# Nanobody edits against a Planctomycetaceae PC4 domain protein

The binder covered a patch of strands and adjoining loops, where arginine side chains lay alongside a tryptophan and several glycines. The target was a transcriptional coactivator p15 (PC4) C-terminal domain-containing protein from Planctomycetaceae, possibly just one domain of it.

Target sequence: MTQQNQPIRRLRIGNIGAAIFENRTEEGKTFYNVQFTRGYRTDDGWKNTRSFGKDDLLAHAKLCDQAHSWICEQLQAEPSESIGDSEE

Starting nanobody (116 residues): EVKLVESGGGLVQPGGSLRLSCAASGSDDIFFRMGWYRQTPGKQRDLVADIDLDGSAEYGDSVKGRFTISRDNTKNTVYLQMNSLKPEDTAVYYCYGALFGEDTYWGQGTQVTVSS

Backbone model:
Amino acid sequence: MTQQNQPIRRLRIGNIGAAIFENRTEEGKTFYNVQFTRGYRTDDGWKNTRSFGKDDLLAHAKLCDQAHSWICEQLQAEPSESIGDSEE
Amino acid sequence: EVKLVESGGGLVQPGGSLRLSCAASGSDDIFFRMGWYRQTPGKQRDLVADIDLDGSAEYGDSVKGRFTISRDNTKNTVYLQMNSLKPEDTAVYYCYGALFGEDTYWGQGTQVTVSS
Repeated sequence: MTQQNQPIRRLRIGNIGAAIFENRTEEGKTFYNVQFTRGYRTDDGWKNTRSFGKDDLLAHAKLCDQAHSWICEQLQAEPSESIGDSEE
Repeated sequence: EVKLVESGGGLVQPGGSLRLSCAASGSDDIFFRMGWYRQTPGKQRDLVADIDLDGSAEYGDSVKGRFTISRDNTKNTVYLQMNSLKPEDTAVYYCYGALFGEDTYWGQGTQVTVSS
């Protein structure tokens, strides 16, 4: 399975971002991965890190919660793959 | 591909005003931070101003009170109103935009010259 090059959804609190990627199995089942980053200022503009300081942790946790909720909503909206389910 | 295009630079007298614009194209994502750095020959780039998605702005100390940054997220565009310009503001002004997980995108730069 390969991850898409661009995220399908981005979430943010301050300088902390979550990128949500949509992927498919060979059988066509959708699954999601989330990458978290923190941005910080440098002489060459903004840079990204996967390290978080003490004051970033609550925002990071809230982003985890938001991303989880969003993903669950997407999975609920997908058609059932069960054989024998009826659209009626 | 993402491109950042600055406009609005030029020559202006001391005390005058200029308005810079920078439009992003080629991206479906809205930059979480956009703004300007400036550079004079032989020096490192200095922050002029930038602004996040929520409209919170930061300014370099030397421009605070004279410059105002704003953005239009529907056009992925950032604006810099420069008032009370001084000869010390003479520099190449570089637009930049930031996306999480990616290197900073930079424009080609626009010259601002403040001279009588």

Numbering ran sequentially along each chain rather than by an antibody scheme. All structures and changes in binding described here were computed, and none was measured. Each mutant was made from, and compared with, the incumbent, the best design up to that point.

## F32L/E58Q

F32L/E58Q was computed to be unfavorable. Binder Phe32 in CDR1 had rested against target Arg12 and Trp46, and Glu58 in CDR2 had formed a salt bridge with target Arg41. The mutant could not be docked reliably, so the effect of each edit remained unclear.

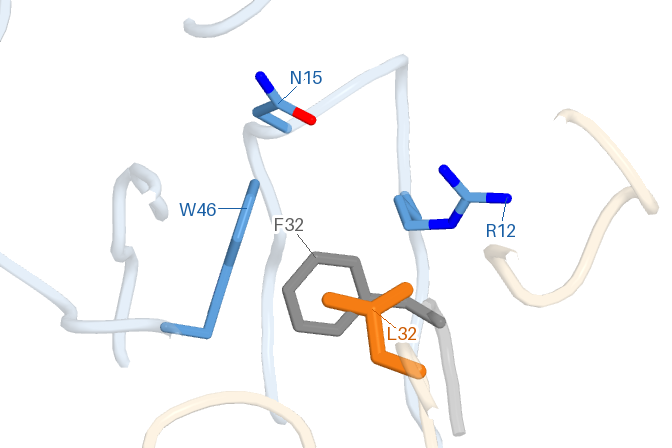
F32L near target Arg12, Asn15 and Trp46, with the old side chain gray, the new one orange and target residues blue. These views use one predicted model apiece and draw its polar contacts as dashes; the text goes by what most predictions agree on, which may be fewer bonds.

## L53M/T104I

By the score, L53M/T104I was inferior. Binder Leu53 had touched target Arg12, while Thr104 in CDR3 had hydrogen-bonded to the backbone of target Trp46. Isoleucine lacks the hydroxyl for that bond, but no dependable pose emerged to support this explanation.

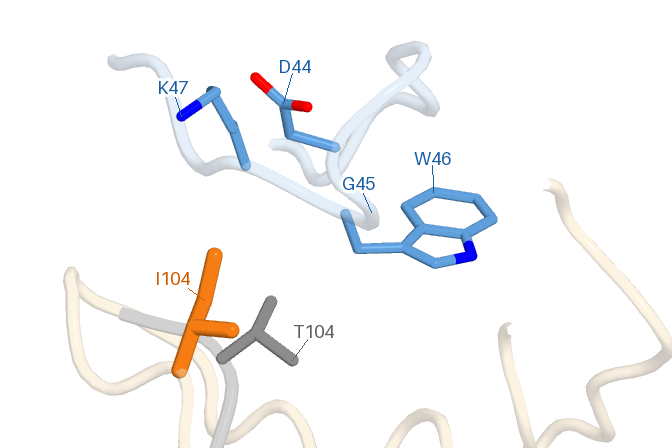
T104I beside target Asp44, Gly45, Trp46 and Lys47.

## D29E/D54Q

The prediction for D29E/D54Q was deleterious. Binder Asp29 and Asp54 had formed salt bridges with target Arg10 and Arg12, respectively. One acid was lengthened and the other replaced by a neutral amide, and the mutant's placement was too uncertain to interpret.

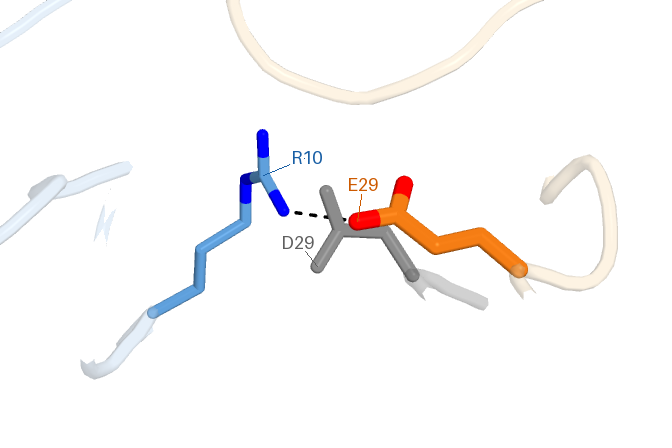
D29E with target Arg10.

## R33M/A98F

R33M/A98F was predicted to stabilize the complex greatly. Binder Arg33 had lain against target Trp46, but close to the like charge of target Arg41. Methionine kept the tryptophan contact without that charge. In CDR3, Ala98 had reached only Trp46, whereas phenylalanine spread across target Gly39, Trp46, Lys47 and Asn48.

Binder Tyr37 also gained a hydrogen bond to the target Gly45 backbone, although Glu58 lost its salt bridge. Less repulsion and fuller packing were both plausible causes, and neither edit was tested alone. This mutant became the incumbent.

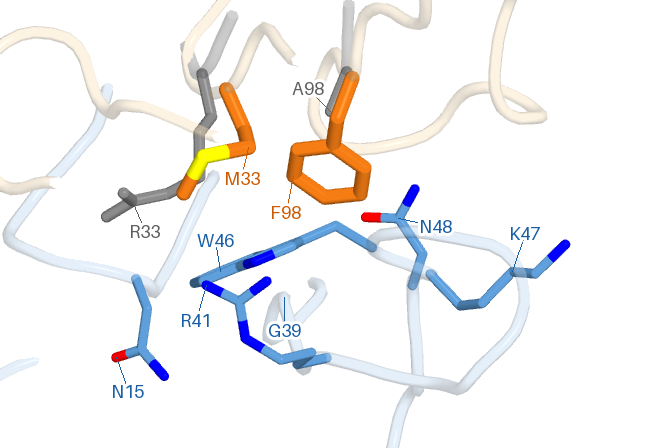
A98F and R33M among target Gly39, Arg41, Trp46, Lys47 and Asn48.

## F98Y/F100H

F98Y/F100H was computed to be unfavorable. Binder Tyr98 added a hydrogen bond to target Asn48 but lost phenylalanine's contacts with Gly39 and Lys47. Like Phe100, His100 covered target Arg12, Asn15, Ile16 and Gly17, and it also bonded to the Gly14 backbone. The new bonds perhaps failed to repay the cost of burying more polar rings.

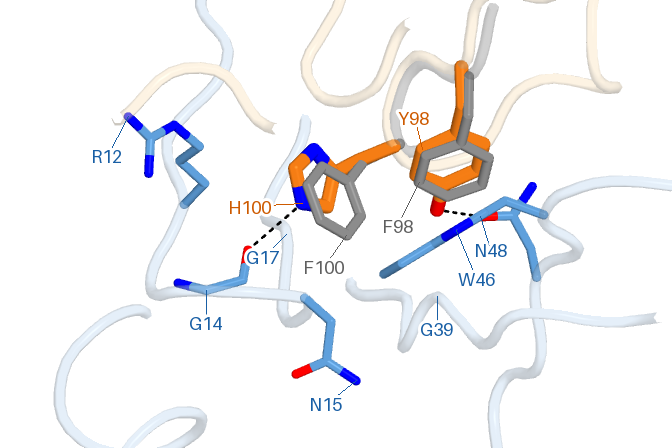
F100H and F98Y with target Arg12, Gly14, Asn15, Gly39, Trp46 and Asn48.

## D29S

D29S was predicted to be neutral. Serine stayed against target Arg10 and replaced the salt bridge with a hydrogen bond, suggesting that a charge was dispensable at this binder position. The incumbent kept Asp29.

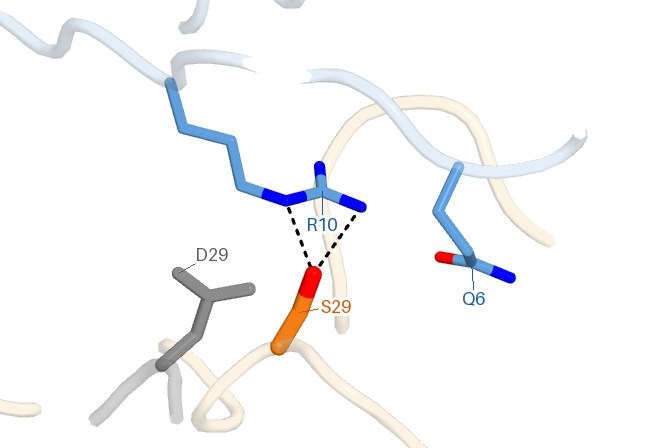
D29S near target Gln6 and Arg10.

## D29Y/F100S

A large destabilization of the complex was predicted for D29Y/F100S. Binder Tyr29 touched target Arg10 but could not form a salt bridge. Ser100 made hydrogen bonds to target Arg12, Asn15, Gly17 and Thr37, yet of the phenyl ring's broad packing only the Ile16 contact survived. Since Asp29 had tolerated serine, the missing ring was the likelier cause, though tyrosine's bulk could also have mattered.

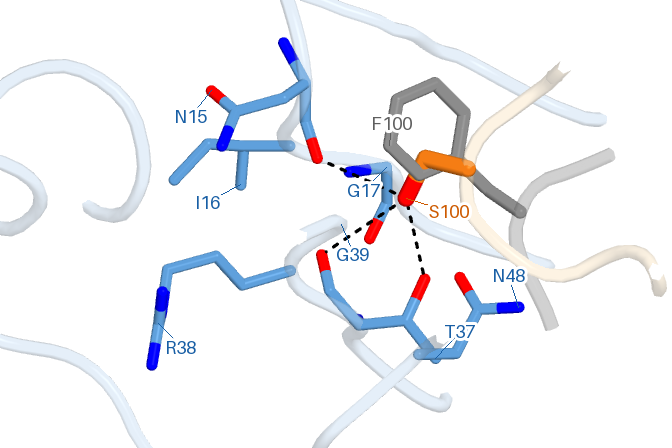
F100S against target Asn15, Ile16, Gly17 and Thr37.

## L99T/T104M

L99T/T104M was far inferior by the score. The backbone of binder Leu99 had bonded to target Asn48, and Thr104 to the target Trp46 backbone. As with the earlier replacement of Thr104, no reliable pose was found, but each time a second edit obscured the cause.

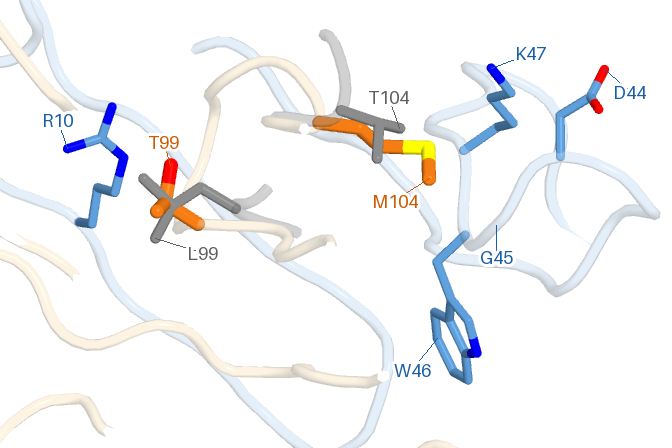
T104M and L99T laid onto the earlier design's pose, near target Arg10, Gly45, Trp46 and Lys47.

## L53I

L53I left the predicted binding essentially unchanged. Both isomers only grazed target Arg12, so their different branching probably mattered little. Leu53 stayed in the binder.

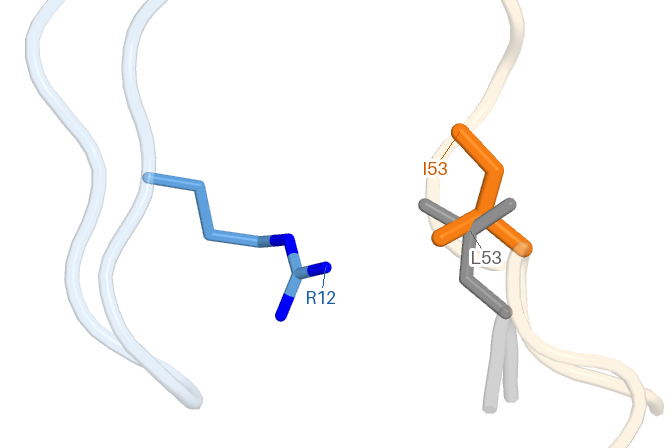
L53I next to target Arg12.

## D28I/E102Q

D28I/E102Q was predicted to be beneficial. Binder Asp28 had no consistent partner, and isoleucine merely brushed target Gln6. In CDR3, Gln102 traded glutamate's salt bridge with target Arg10 for a hydrogen bond and kept its backbone bond to Asn48. It also bonded to target Gln6 and the Asn5 backbone, and lay against Pro7 and Arg10.

An amide can both donate and accept hydrogen bonds, which may have suited this polar segment, though Ile28's share was unknown. Both edits passed into the new incumbent.

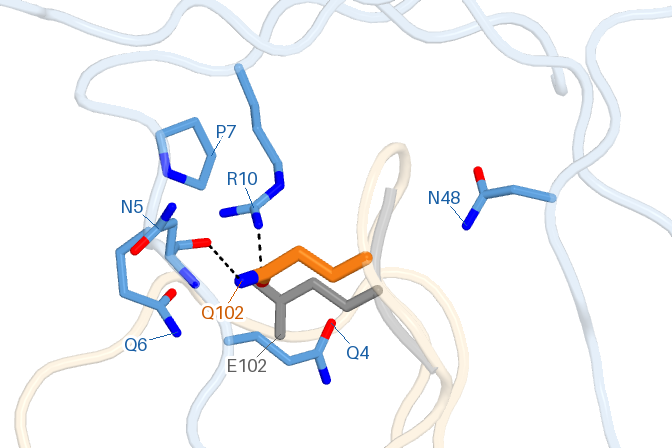
E102Q among target Asn5, Gln6, Pro7, Arg10 and Asn48.

## L99H/D103G

L99H/D103G was predicted to destabilize the complex. Binder His99 preserved leucine's contacts with target Arg10 and Asn48. Gly103 lost Asp103's backbone bond to target Gln4 and only skimmed Asn48, while neighboring Gln102 let go of target Gln6 and Pro7. Glycine may have loosened the loop, but histidine could not be excluded as the cause.

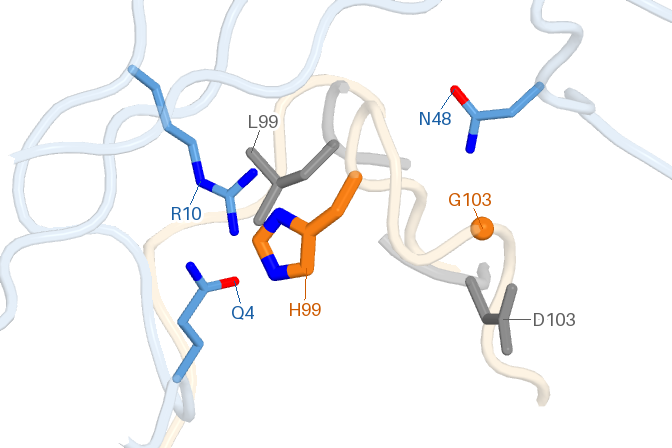
L99H and D103G near target Gln4, Arg10 and Asn48.

## G101A

On its own, G101A was computed to be favorable. Binder Gly101 had made a backbone hydrogen bond to target Asn48, and alanine kept it while also bonding to target Thr37. Binder Asp54 regained its salt bridge with target Arg12, although Gln102 no longer lay against Pro7 and Arg10. Because alanine's bonds came from its backbone, the methyl group may have helped by restricting the loop's shape. The mutant took over as incumbent.

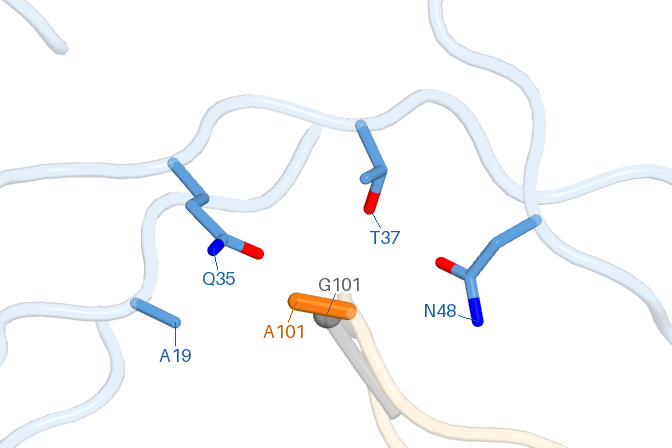
G101A facing target Ala19, Gln35, Thr37 and Asn48.

## Y96R

Y96R was predicted to be strongly deleterious. The ring of binder Tyr96 had rested on target Gly45. Arginine bonded to the target Trp46 backbone instead, the nanobody shifted, and framework Tyr37 lost its bonds to the target Thr42 and Gly45 backbones. New polar contacts with target Arg10 and Arg41 did not compensate. Glycine leaves the backbone exposed, and a flat ring probably covered it better than a flexible, charged chain.

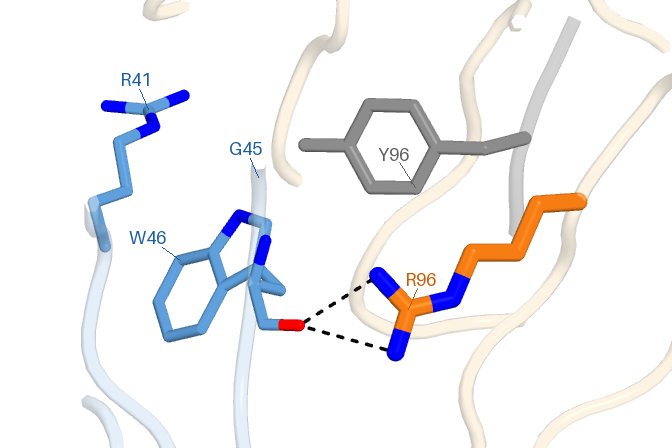
Y96R by target Arg41, Gly45 and Trp46.

## D50Q/Q102E

The computed effect of D50Q/Q102E was highly unfavorable. Binder Asp50 in CDR2 had formed a salt bridge with target Arg41, whereas glutamine made only glancing contact with Arg41 and Trp46. Glu102 restored its salt bridge with target Arg10, and binder Glu58 paired with Arg41, to no avail. Losing Asp50's charge and reversing the earlier edit at 102 could each have contributed.

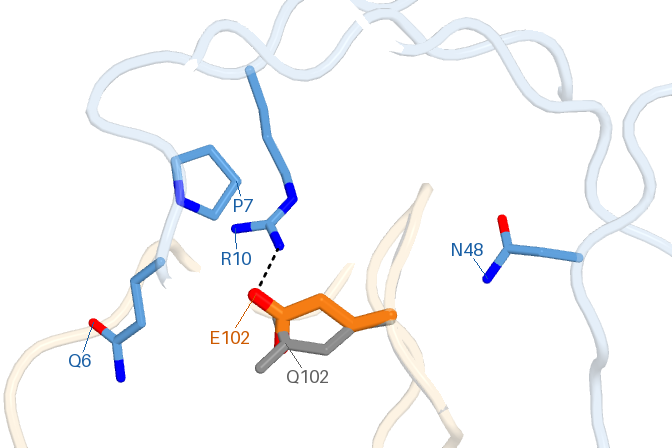
Q102E with target Gln6, Pro7, Arg10 and Asn48.

## E58N/Y96R

E58N/Y96R proved much inferior by the score. Binder Asn58 touched target Arg41 as glutamate had. Arg96 again exchanged the target Gly45 contact for a bond to the Trp46 backbone, and binder Tyr37 again lost its hydrogen bonds. Y96R alone had already caused a large predicted loss, so little could be inferred about E58N.

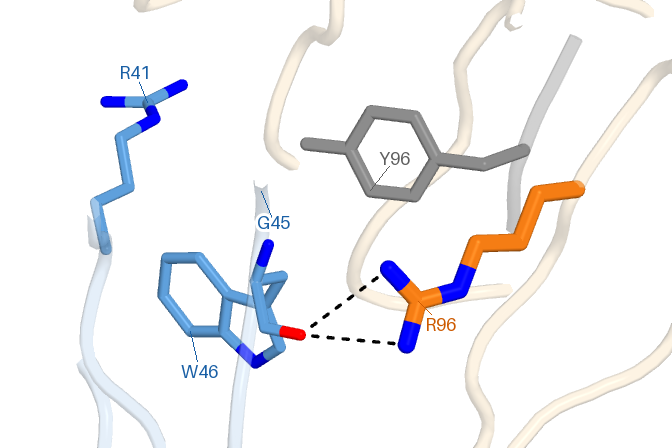
Y96R near target Arg41, Gly45 and Trp46.

## D50Y/Q102N

D50Y/Q102N was predicted to destabilize the complex severely. Binder Tyr50 lay against target Arg41 and Trp46 but gave up the salt bridge. Asn102 retained glutamine's hydrogen bonds to target Arg10 and Asn48. This pointed to Asp50's charge as the main loss, although both mutants that removed it also changed position 102.

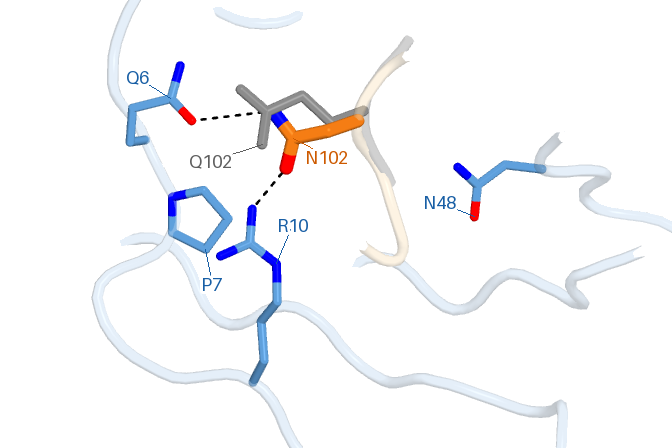
Q102N beside target Gln6, Pro7, Arg10 and Asn48.

## F32E/D54L

F32E/D54L was computed to be unfavorable. Binder Glu32 formed a salt bridge with target Arg12 in place of phenylalanine's packing against Arg12 and Trp46. Leu54 lost aspartate's bridge to the same arginine and found no lasting partner. In effect the salt bridge moved while an aromatic contact disappeared, which may explain the result.

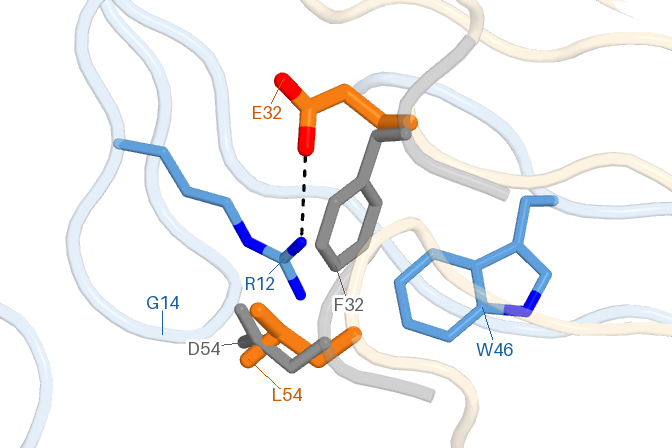
F32E and D54L near target Arg12, Gly14 and Trp46.

## F98Q/F100N

F98Q/F100N was predicted to be very deleterious. Binder Phe98 had covered target Gly39 and Trp46 through Asn48, and Phe100 had covered Arg12 and Asn15 through Gly17. With amides replacing both rings, the model found no trustworthy arrangement, consistent with a need for broad nonpolar packing by CDR3.

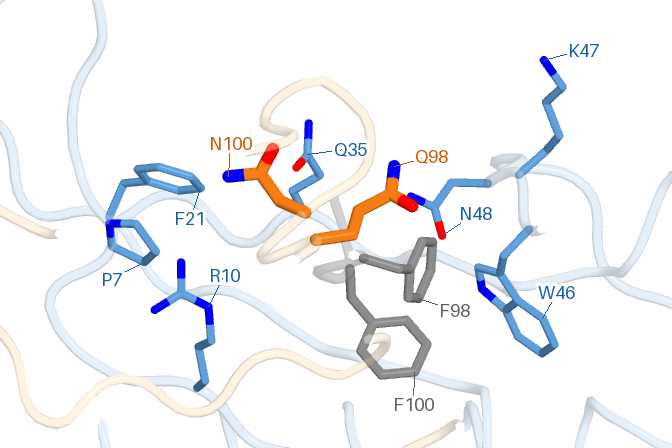
F100N and F98Q with target Arg10, Trp46, Lys47 and Asn48.

## The resulting design

The best design carried D28I/R33M/A98F/G101A/E102Q. It was far superior to the start by the score, and its interface was modelled with confidence.

Final sequence: EVKLVESGGGLVQPGGSLRLSCAASGSIDIFFMMGWYRQTPGKQRDLVADIDLDGSAEYGDSVKGRFTISRDNTKNTVYLQMNSLKPEDTAVYYCYGFLFAQDTYWGQGTQVTVSS

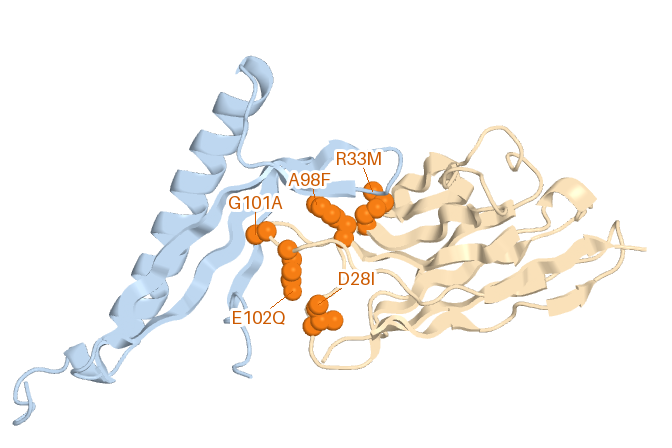
The whole final complex, with the target pale blue, the binder pale orange and the side chains that differ from the start as orange spheres.

## What the target wanted from a binder

The predictions favored aromatic side chains over the target's tryptophan and glycines. Binder Phe98 and Phe32 lay against target Trp46, Phe100 covered Asn15 through Gly17, and Tyr96 and Tyr37 rested on Gly45. Within CDR3, they favored alanine over glycine at 101 and designs with glutamine at 102, in a loop whose backbone bonded to target Thr37 and Asn48. They also favored keeping Thr104, whose hydroxyl could bond to the target backbone.

Near target Arg41, the preferred designs had an acid at binder position 50 and uncharged methionine at 33, while Asp54 paired with target Arg12. Not every salt bridge appeared necessary, since serine could replace Asp29. Position 53 likewise tolerated a conservative change.

The predictions argued against arginine at 96, removing the acid at 50, and trading the phenyl rings at 32, 98 or 100 for polar groups, even when these made new bonds. Apart from Y96R, those cautions rested on paired edits, so the individual contributions remained inferences.